Designing a minibinder against a glutaredoxin-like protein

The binder covers a surface of the glutaredoxin-like protein made mostly of loops, with parts of helices and a strand. Aromatic and aliphatic side chains lie there among charged ones, and our 68-residue minibinder meets them mainly with its strands.

Target sequence: MLWFQGNSMQLARSSLGLFLINCSASKTTLPVLTLFTKDPCPLCGKAKEVLKPYKNRFILQEVNVTLPENSAWYERYKFDIPVFHLCGQFLMMHRENTSKLEKQLLKLEQQSTGG

Starting binder sequence: DRELRRIRRRAKRLLRGQGLKLIAKRYDDDEAGVVAYRYDENGRVDLQMVLFYDLNKRRFTEVYPYNQ

Predicted complex (target, then binder):
């Protein structure tokens, strides 16, 4: 298990497994937006379409909770799909909220440039 | 808390006769929703729709189906 602190790429262990977390926003590194999906999920498809203008400001990681290896995520989010985490932290559920996403992206981007 | 119970009750009236179970959730200060679901033959949650609710206007605004 590896844990690195700072404004670079991070790996984190949680009770739900190990996954990529990046909380830096620069030209060479982008924060990770995690979308928890299911099959079928029309709302997940709509959410990705609405977020398309922001695609160059984050890396999209999809976690399909209907897959057997993701059963812990299913138990956590089965009523809430689609769910979004930014940098491994809960951001929003059921539908995209571009205002919340924009606010958090600007905060991360300002930290990278000012910092 | 009591507002979510009221919102759920209103959704139950809108969806009566369809045999769906309901959960009300608050998303933020401006929006809530009611998830309508049932259990499939394997006991897993089978999401049917979400009724979005505007907390400021105090009305349902949108129905999003989870189509097959």

Every structure and outcome here reflects how a computational model sees the interface, and none comes from an experiment. Mutations are always in the binder. Each mutant is made from, and compared with, the baseline, meaning the best design so far.

Binder residues Asp28 and Glu31, on the first and second strands, form salt bridges with the target's Lys100 and Arg95, respectively. What happens with Asp28→Ala and Glu31→Ala?

Prediction: Computed affinity is about the same, and the baseline stays. Both bridges vanish, as does binder Tyr27's hydrogen bond to target His94, while binder Tyr66 gains contact with target Cys41. The lost polar interactions seem dispensable, perhaps because water competes for them.

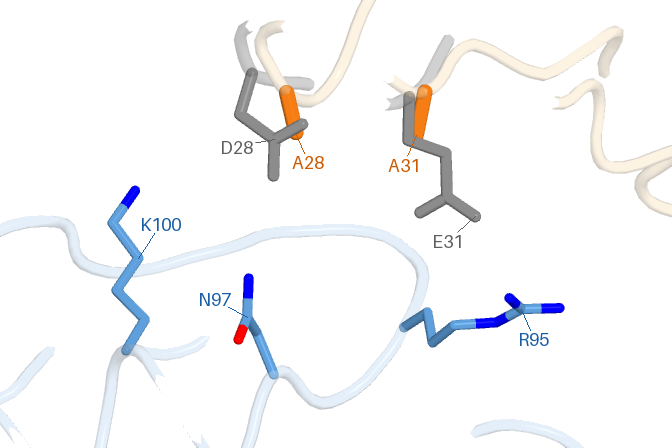
Asp28→Ala and Glu31→Ala near target Arg95, Asn97 and Lys100, with old side chains gray, new ones orange and target residues blue. In every panel, a dashed line is a polar contact in that particular model; the text counts only contacts that most of the models share.

Binder Phe52, on the third strand, rests against target His94 and Arg95. What if Phe52→Tyr accompanies Asp28→Leu, which replaces the partner of target Lys100?

Prediction: The predicted effect is neutral, so neither is kept. The leucine meets target Asn97, and the tyrosine hydrogen-bonds to His94 while still lying against Arg95. Retaining the aromatic ring probably preserves the fit.

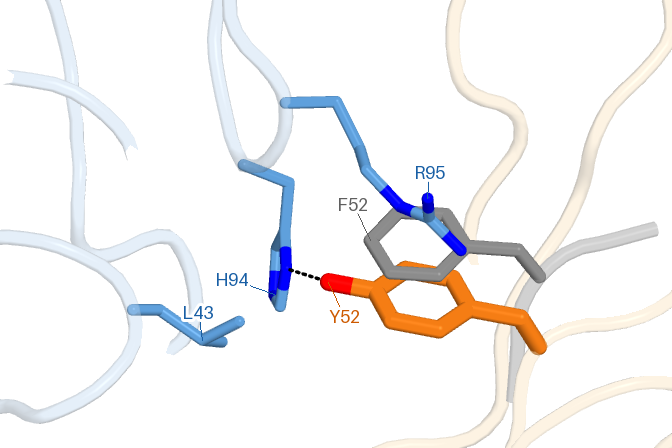
Phe52→Tyr with target Leu43, His94 and Arg95.

Val45, on the binder's third strand, touches target Lys78 and Phe79, and its backbone hydrogen-bonds to target Tyr74. How does Val45→Asp fare alongside Asp28→Phe, opposite target Lys100, and Gln68→Phe, at a terminus with no lasting target contact?

Prediction: Modelled binding is weaker, and we keep the baseline. The mutant cannot be placed reliably on the target. A charge beside Phe79 could be costly, but any of the three mutations may be responsible.

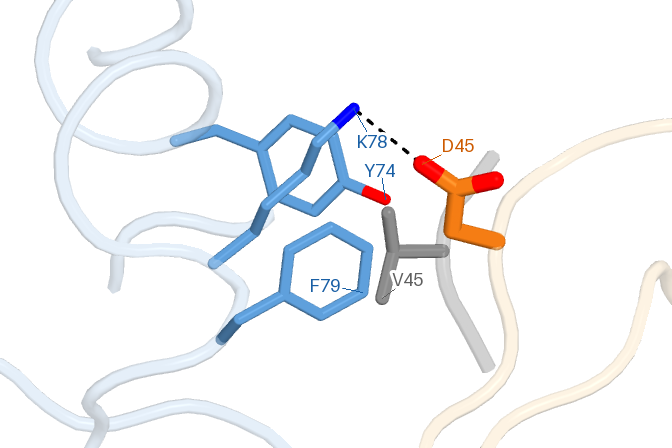
Val45→Asp with target Tyr74, Lys78 and Phe79.

On the first strand, binder Lys25 lies against target Asp80 and pairs with its charge. What do you expect from Lys25→Ile, together with Val45→Ile beside target Lys78 and Phe79, and Gln68→Val at the free end?

Prediction: Predicted affinity is much lower, the docking becomes uncertain, and the mutant is dropped. Losing the salt bridge or crowding position 45 might explain this, though we cannot separate the causes.

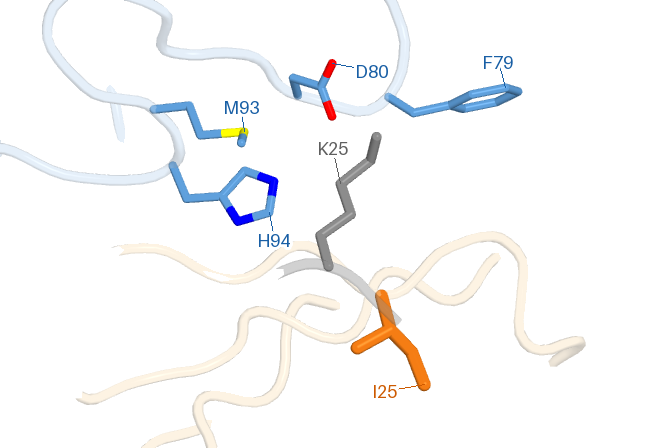
Lys25→Ile with target Phe79, Asp80, Met93 and His94.

Across the binder's first, third and fourth strands, Ile23 touches target Phe79, Val50 touches target His94, and Tyr64 touches target Leu43 and Lys46. What follows from Ile23→Leu, Val50→Leu and Tyr64→Val?

Prediction: The predicted effect is positive, and all three enter the baseline. The leucines keep the same partners, the valine reaches only Leu43, and binder Lys25 no longer packs against target Asp80. Leucine's different branching or reach may suit the target's rings, but no single mutation can take the credit.

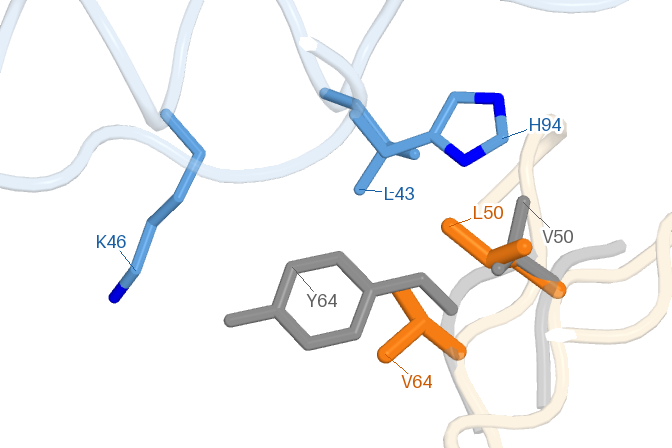
Tyr64→Val and Val50→Leu with target Leu43, Lys46 and His94.

Binder Arg44 leans on target Tyr74, its strand neighbor Val45 contacts target Tyr74, Lys78 and Phe79, and binder Glu31 pairs with target Arg95. Where do Glu31→Gln, Arg44→Val and Val45→Gln take us?

Prediction: To much weaker predicted binding, without a dependable arrangement of the complex. The baseline stands. Every mutant altering Val45 has lost ground, which suggests that a compact hydrophobic residue suits this spot, although it has never changed alone.

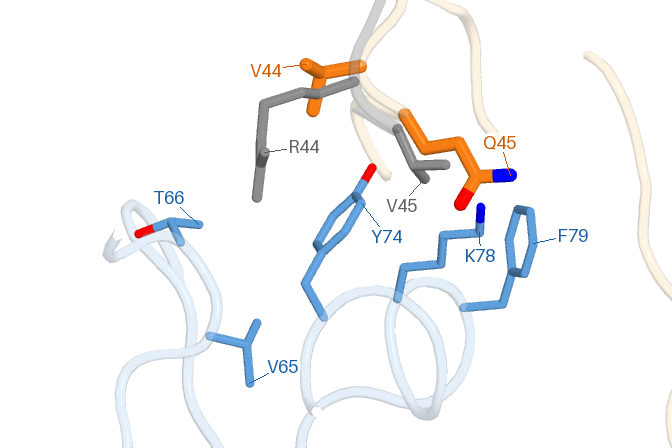
Val45→Gln and Arg44→Val, laid onto the earlier design's pose, near target Tyr74, Lys78 and Phe79.

Binder Gln18 sits in a loop without steady contact, while Glu62, on the fourth strand, bridges to target Arg95. What do Gln18→Met and Glu62→Asp do?

Prediction: Computed affinity is much higher, and both are carried forward. Asp62 keeps the bridge, and Met18 stays off the interface. Binder Lys25 now reaches target Met93 and binder Tyr66 hydrogen-bonds to target His94, while binder Val64 leaves target Leu43. The shorter acid may let the strands settle more favorably, though an indirect contribution from Met18 remains possible.

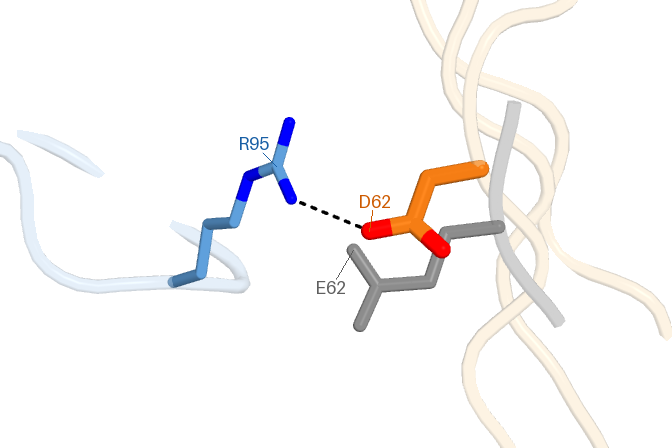
Glu62→Asp with target Arg95.

In this baseline, binder Arg44 rests on target Tyr74, and binder Phe52 on target Arg95. How about Arg44→Tyr with Phe52→Leu?

Prediction: The predicted effect is strongly negative, and both are discarded. Tyr44 still meets Tyr74, but Leu52 only grazes Arg95. Binder Lys25 loses target Met93, and binder Tyr66 loses its hydrogen bond to the backbone of target Ile81. A flat ring plausibly supports arginine better than leucine does, but the mutation at 44 may also matter.

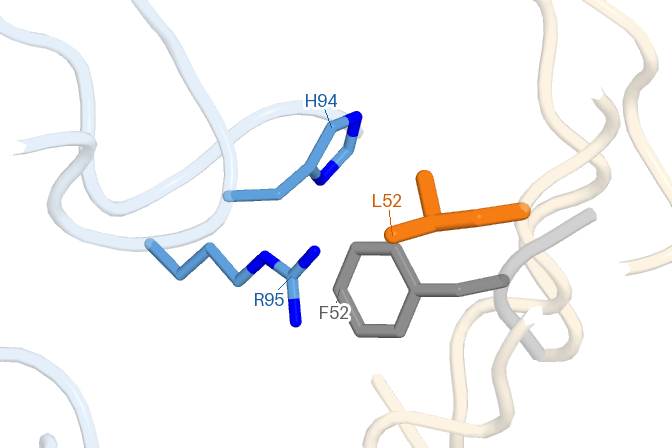
Phe52→Leu with target His94 and Arg95.

What if Glu31→Arg reverses the charge that pairs with target Arg95?

Prediction: Modelled binding hardly changes, and Glu31 stays. The arginine merely brushes target Asn97, while binder Asp62 and Val64 gain packing against target Arg95 and Leu43, respectively. Again this salt bridge looks optional, perhaps because Asp62 also pairs with Arg95.

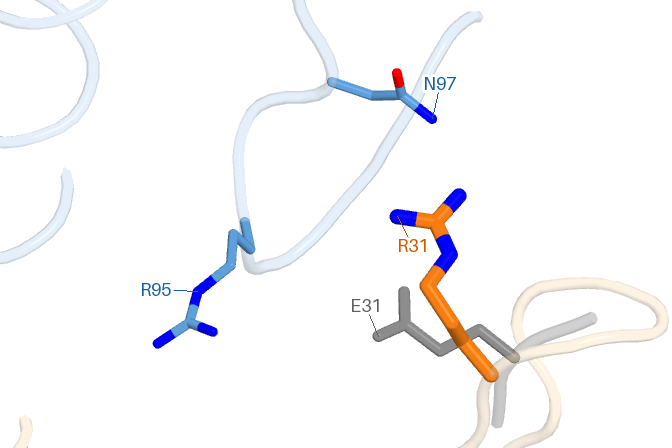
Glu31→Arg with target Arg95 and Asn97.

Tyr27, on the binder's first strand, lies across target Met93 and His94 and hydrogen-bonds to the histidine. What comes of Tyr27→Val?

Prediction: Expected affinity is lower, so tyrosine remains. Valine reaches only Met93, and binder Tyr66 also loses its hydrogen bond to His94. Since Tyr27's own hydrogen bond disappeared earlier at no evident cost, the ring's packing is probably the greater loss.

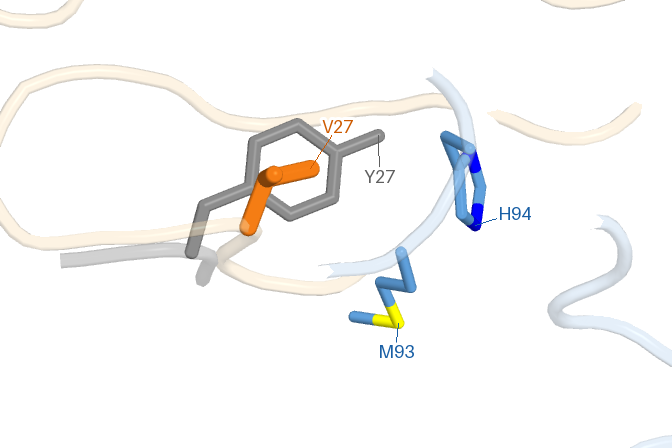
Tyr27→Val with target Met93 and His94.

Val35, on the binder's second strand, makes only glancing contact with target Phe79 and His94. How does the complex respond to Val35→Lys?

Prediction: Binding is predicted to be far weaker, and we keep valine. The binder shifts: Lys35 and Tyr66 hydrogen-bond to Phe79's backbone, and Glu31 bridges to target Lys100. Meanwhile binder Leu23 and Tyr37 come off Phe79, and binder Val45 loses its backbone bond to target Tyr74. Accommodating a long, charged side chain apparently costs more than the new polar contacts repay.

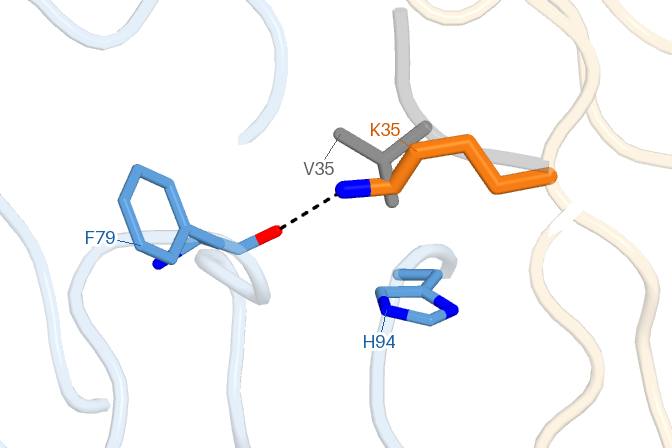
Val35→Lys with target Phe79 and His94.

Arg10, in the binder's first helix, has no persistent contact with the target. What is your guess for Arg10→Glu?

Prediction: Predicted affinity is higher, and Glu10 joins the baseline. It makes no steady contact either, and binder Tyr66 loses its hydrogen bond to target His94, so the contacts do not explain the gain. Easing charge repulsion in this arginine-rich helix is one possibility.

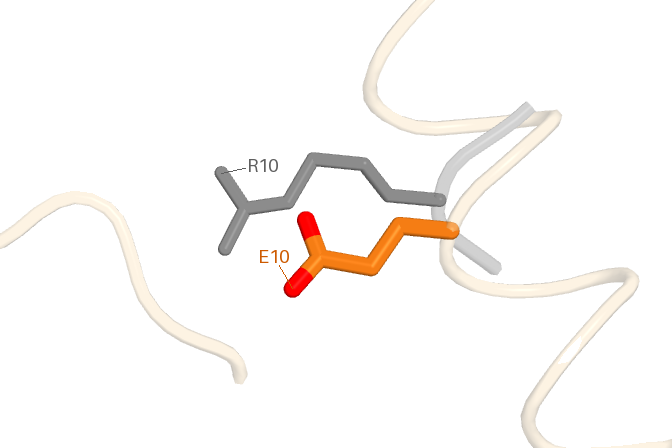
Arg10→Glu, with no target residue close enough to be drawn.

Binder Glu31 still pairs with target Arg95. What does Glu31→Gly bring?

Prediction: A large negative predicted effect, leaving the baseline in place. The bridge goes, along with binder Tyr27's hydrogen bond to target His94. Yet the alanine mutant tolerates both losses, and arginine is also accepted here. The likelier cause is glycine's flexibility, which tends to destabilize strands.

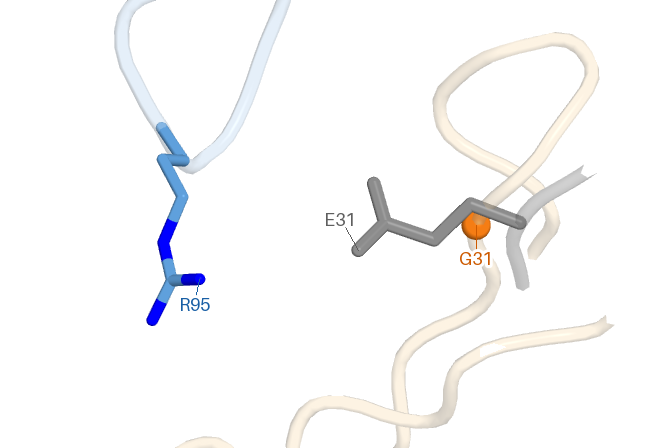
Glu31→Gly with target Arg95.

Binder Leu23 contacts target Phe79, Lys25 engages target Asp80 and Met93, and Phe52 covers target His94 and Arg95. What results from Leu23→Gln, Lys25→Met and Phe52→Leu?

Prediction: Computed binding is much weaker, with no trustworthy placement, and nothing is retained. Leu52 again appears in a poor mutant, but a polar residue against Phe79 and the missing lysine charge could also contribute.

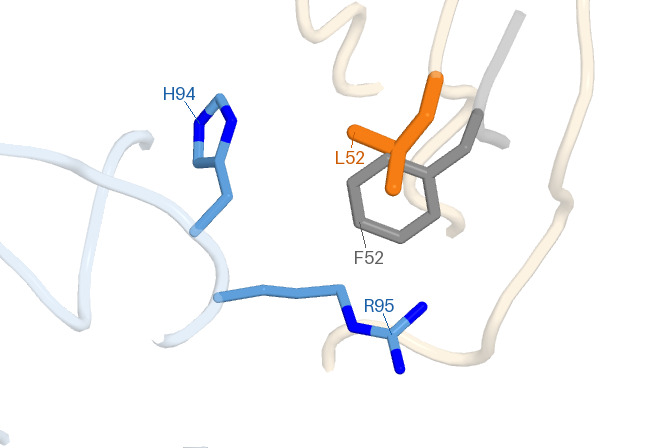
Phe52→Leu beside target His94 and Arg95.

Asn67, in the binder's terminal loop, just skims target Pro42. Does Asn67→Ser move anything?

Prediction: Modelled affinity is essentially unchanged, as is the baseline. Serine skims Pro42 too, and binder Leu47 picks up target Phe79. This peripheral position seems to contribute little.

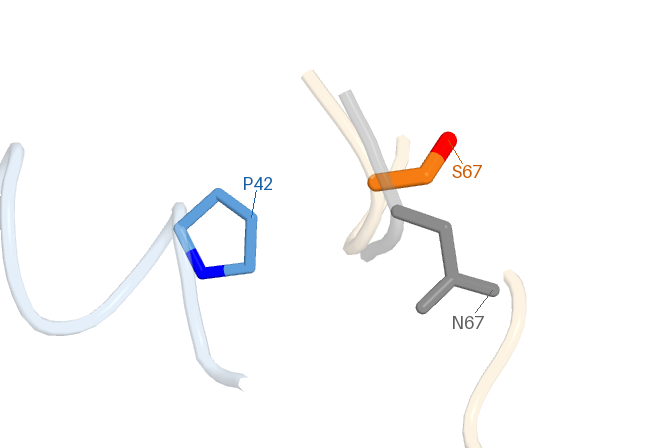
Asn67→Ser with target Pro42.

What happens when Phe52→His alone exchanges the ring lying against target His94 and Arg95?

Prediction: Affinity is predicted to be far lower, so phenylalanine stays. Histidine holds Arg95 but loses His94, although binder Lys25 and Glu31 add packing against target Asp80 and Arg95, respectively. Given that tyrosine is tolerated and both leucine mutants fare badly, this site appears to favor a six-membered aromatic ring.

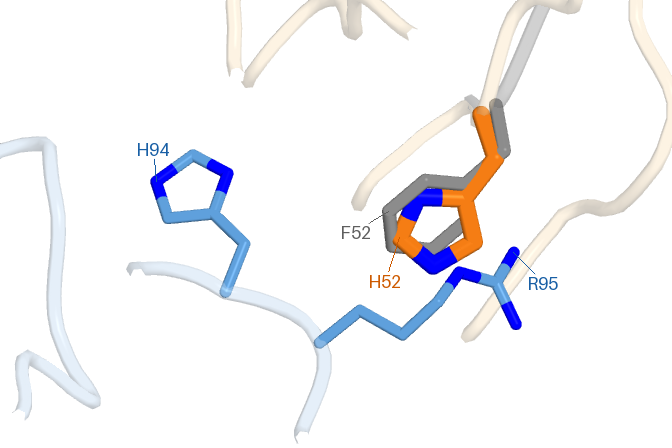
Phe52→His with target His94 and Arg95.

Binder Tyr27 and Leu50 both touch target His94, and the tyrosine also covers target Met93. How do Tyr27→Ala and the reversion Leu50→Val turn out?

Prediction: The predicted effect is sharply negative, and neither is adopted. Ala27 retains only Met93. Val50 still meets His94, now joined by binder Val35, while binder Lys25 moves its packing from Met93 to target Asp80. Losing the ring fits the earlier valine result at 27, though the reversion may add to the cost.

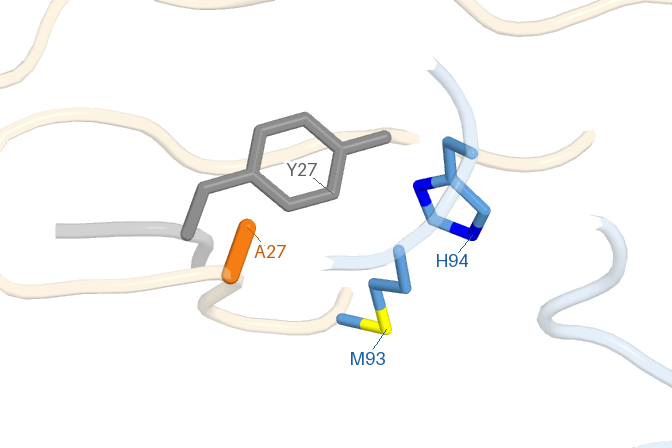
Tyr27→Ala with target Met93 and His94.

Binder Lys25 bridges to target Asp80 and touches target Met93. What would Lys25→His do?

Prediction: Expected binding is about level, so lysine is retained. Histidine gives up the bridge but lies against Met93 and target His94, and binder Leu47 gains target Phe79. Added packing may offset the lost charge pair.

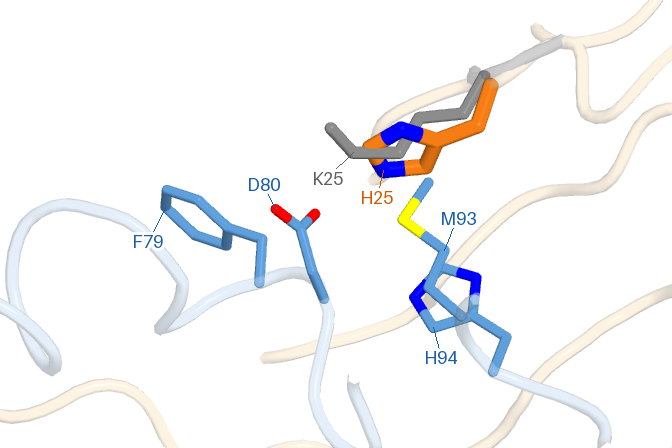
Lys25→His with target Phe79, Asp80, Met93 and His94.

The best design overall carries Arg10→Glu, Gln18→Met, Ile23→Leu, Val50→Leu, Glu62→Asp and Tyr64→Val. Its predicted affinity is much higher than the starting design's, and its interface is modelled with confidence.

Final binder sequence: DRELRRIRREAKRLLRGMGLKLLAKRYDDDEAGVVAYRYDENGRVDLQMLLFYDLNKRRFTDVVPYNQ

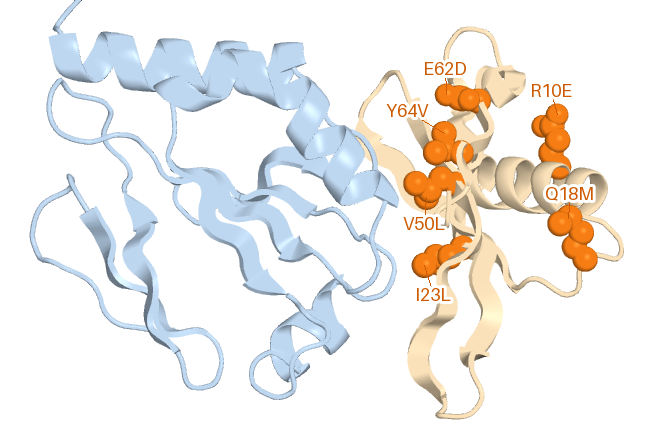
The final complex, with the target pale blue, the binder pale orange and side chains that differ from the start as orange spheres.

So what does this target want? Around its Met93, His94 and Arg95, the predictions favor aromatic rings: tyrosine at binder position 27 and phenylalanine or tyrosine at 52. Binder Leu50 and Asp62 complete that patch, though each arrives with other mutations. Around target Phe79 and Tyr74, they favor hydrophobic packing from binder Leu23, Tyr37 and Val45, with Arg44 alongside. Binder Leu47, Val64 and Tyr66 extend the interface to target Lys38, Leu43 and the backbone of Ile81.

The salt bridges from binder positions 25, 28 and 31 appear replaceable, and glutamate is favored over arginine at 10, away from the interface. The predictions argue against shrinking or removing the rings at 27 and 52, putting lysine at 35 or glycine at 31, and, less certainly, replacing Val45.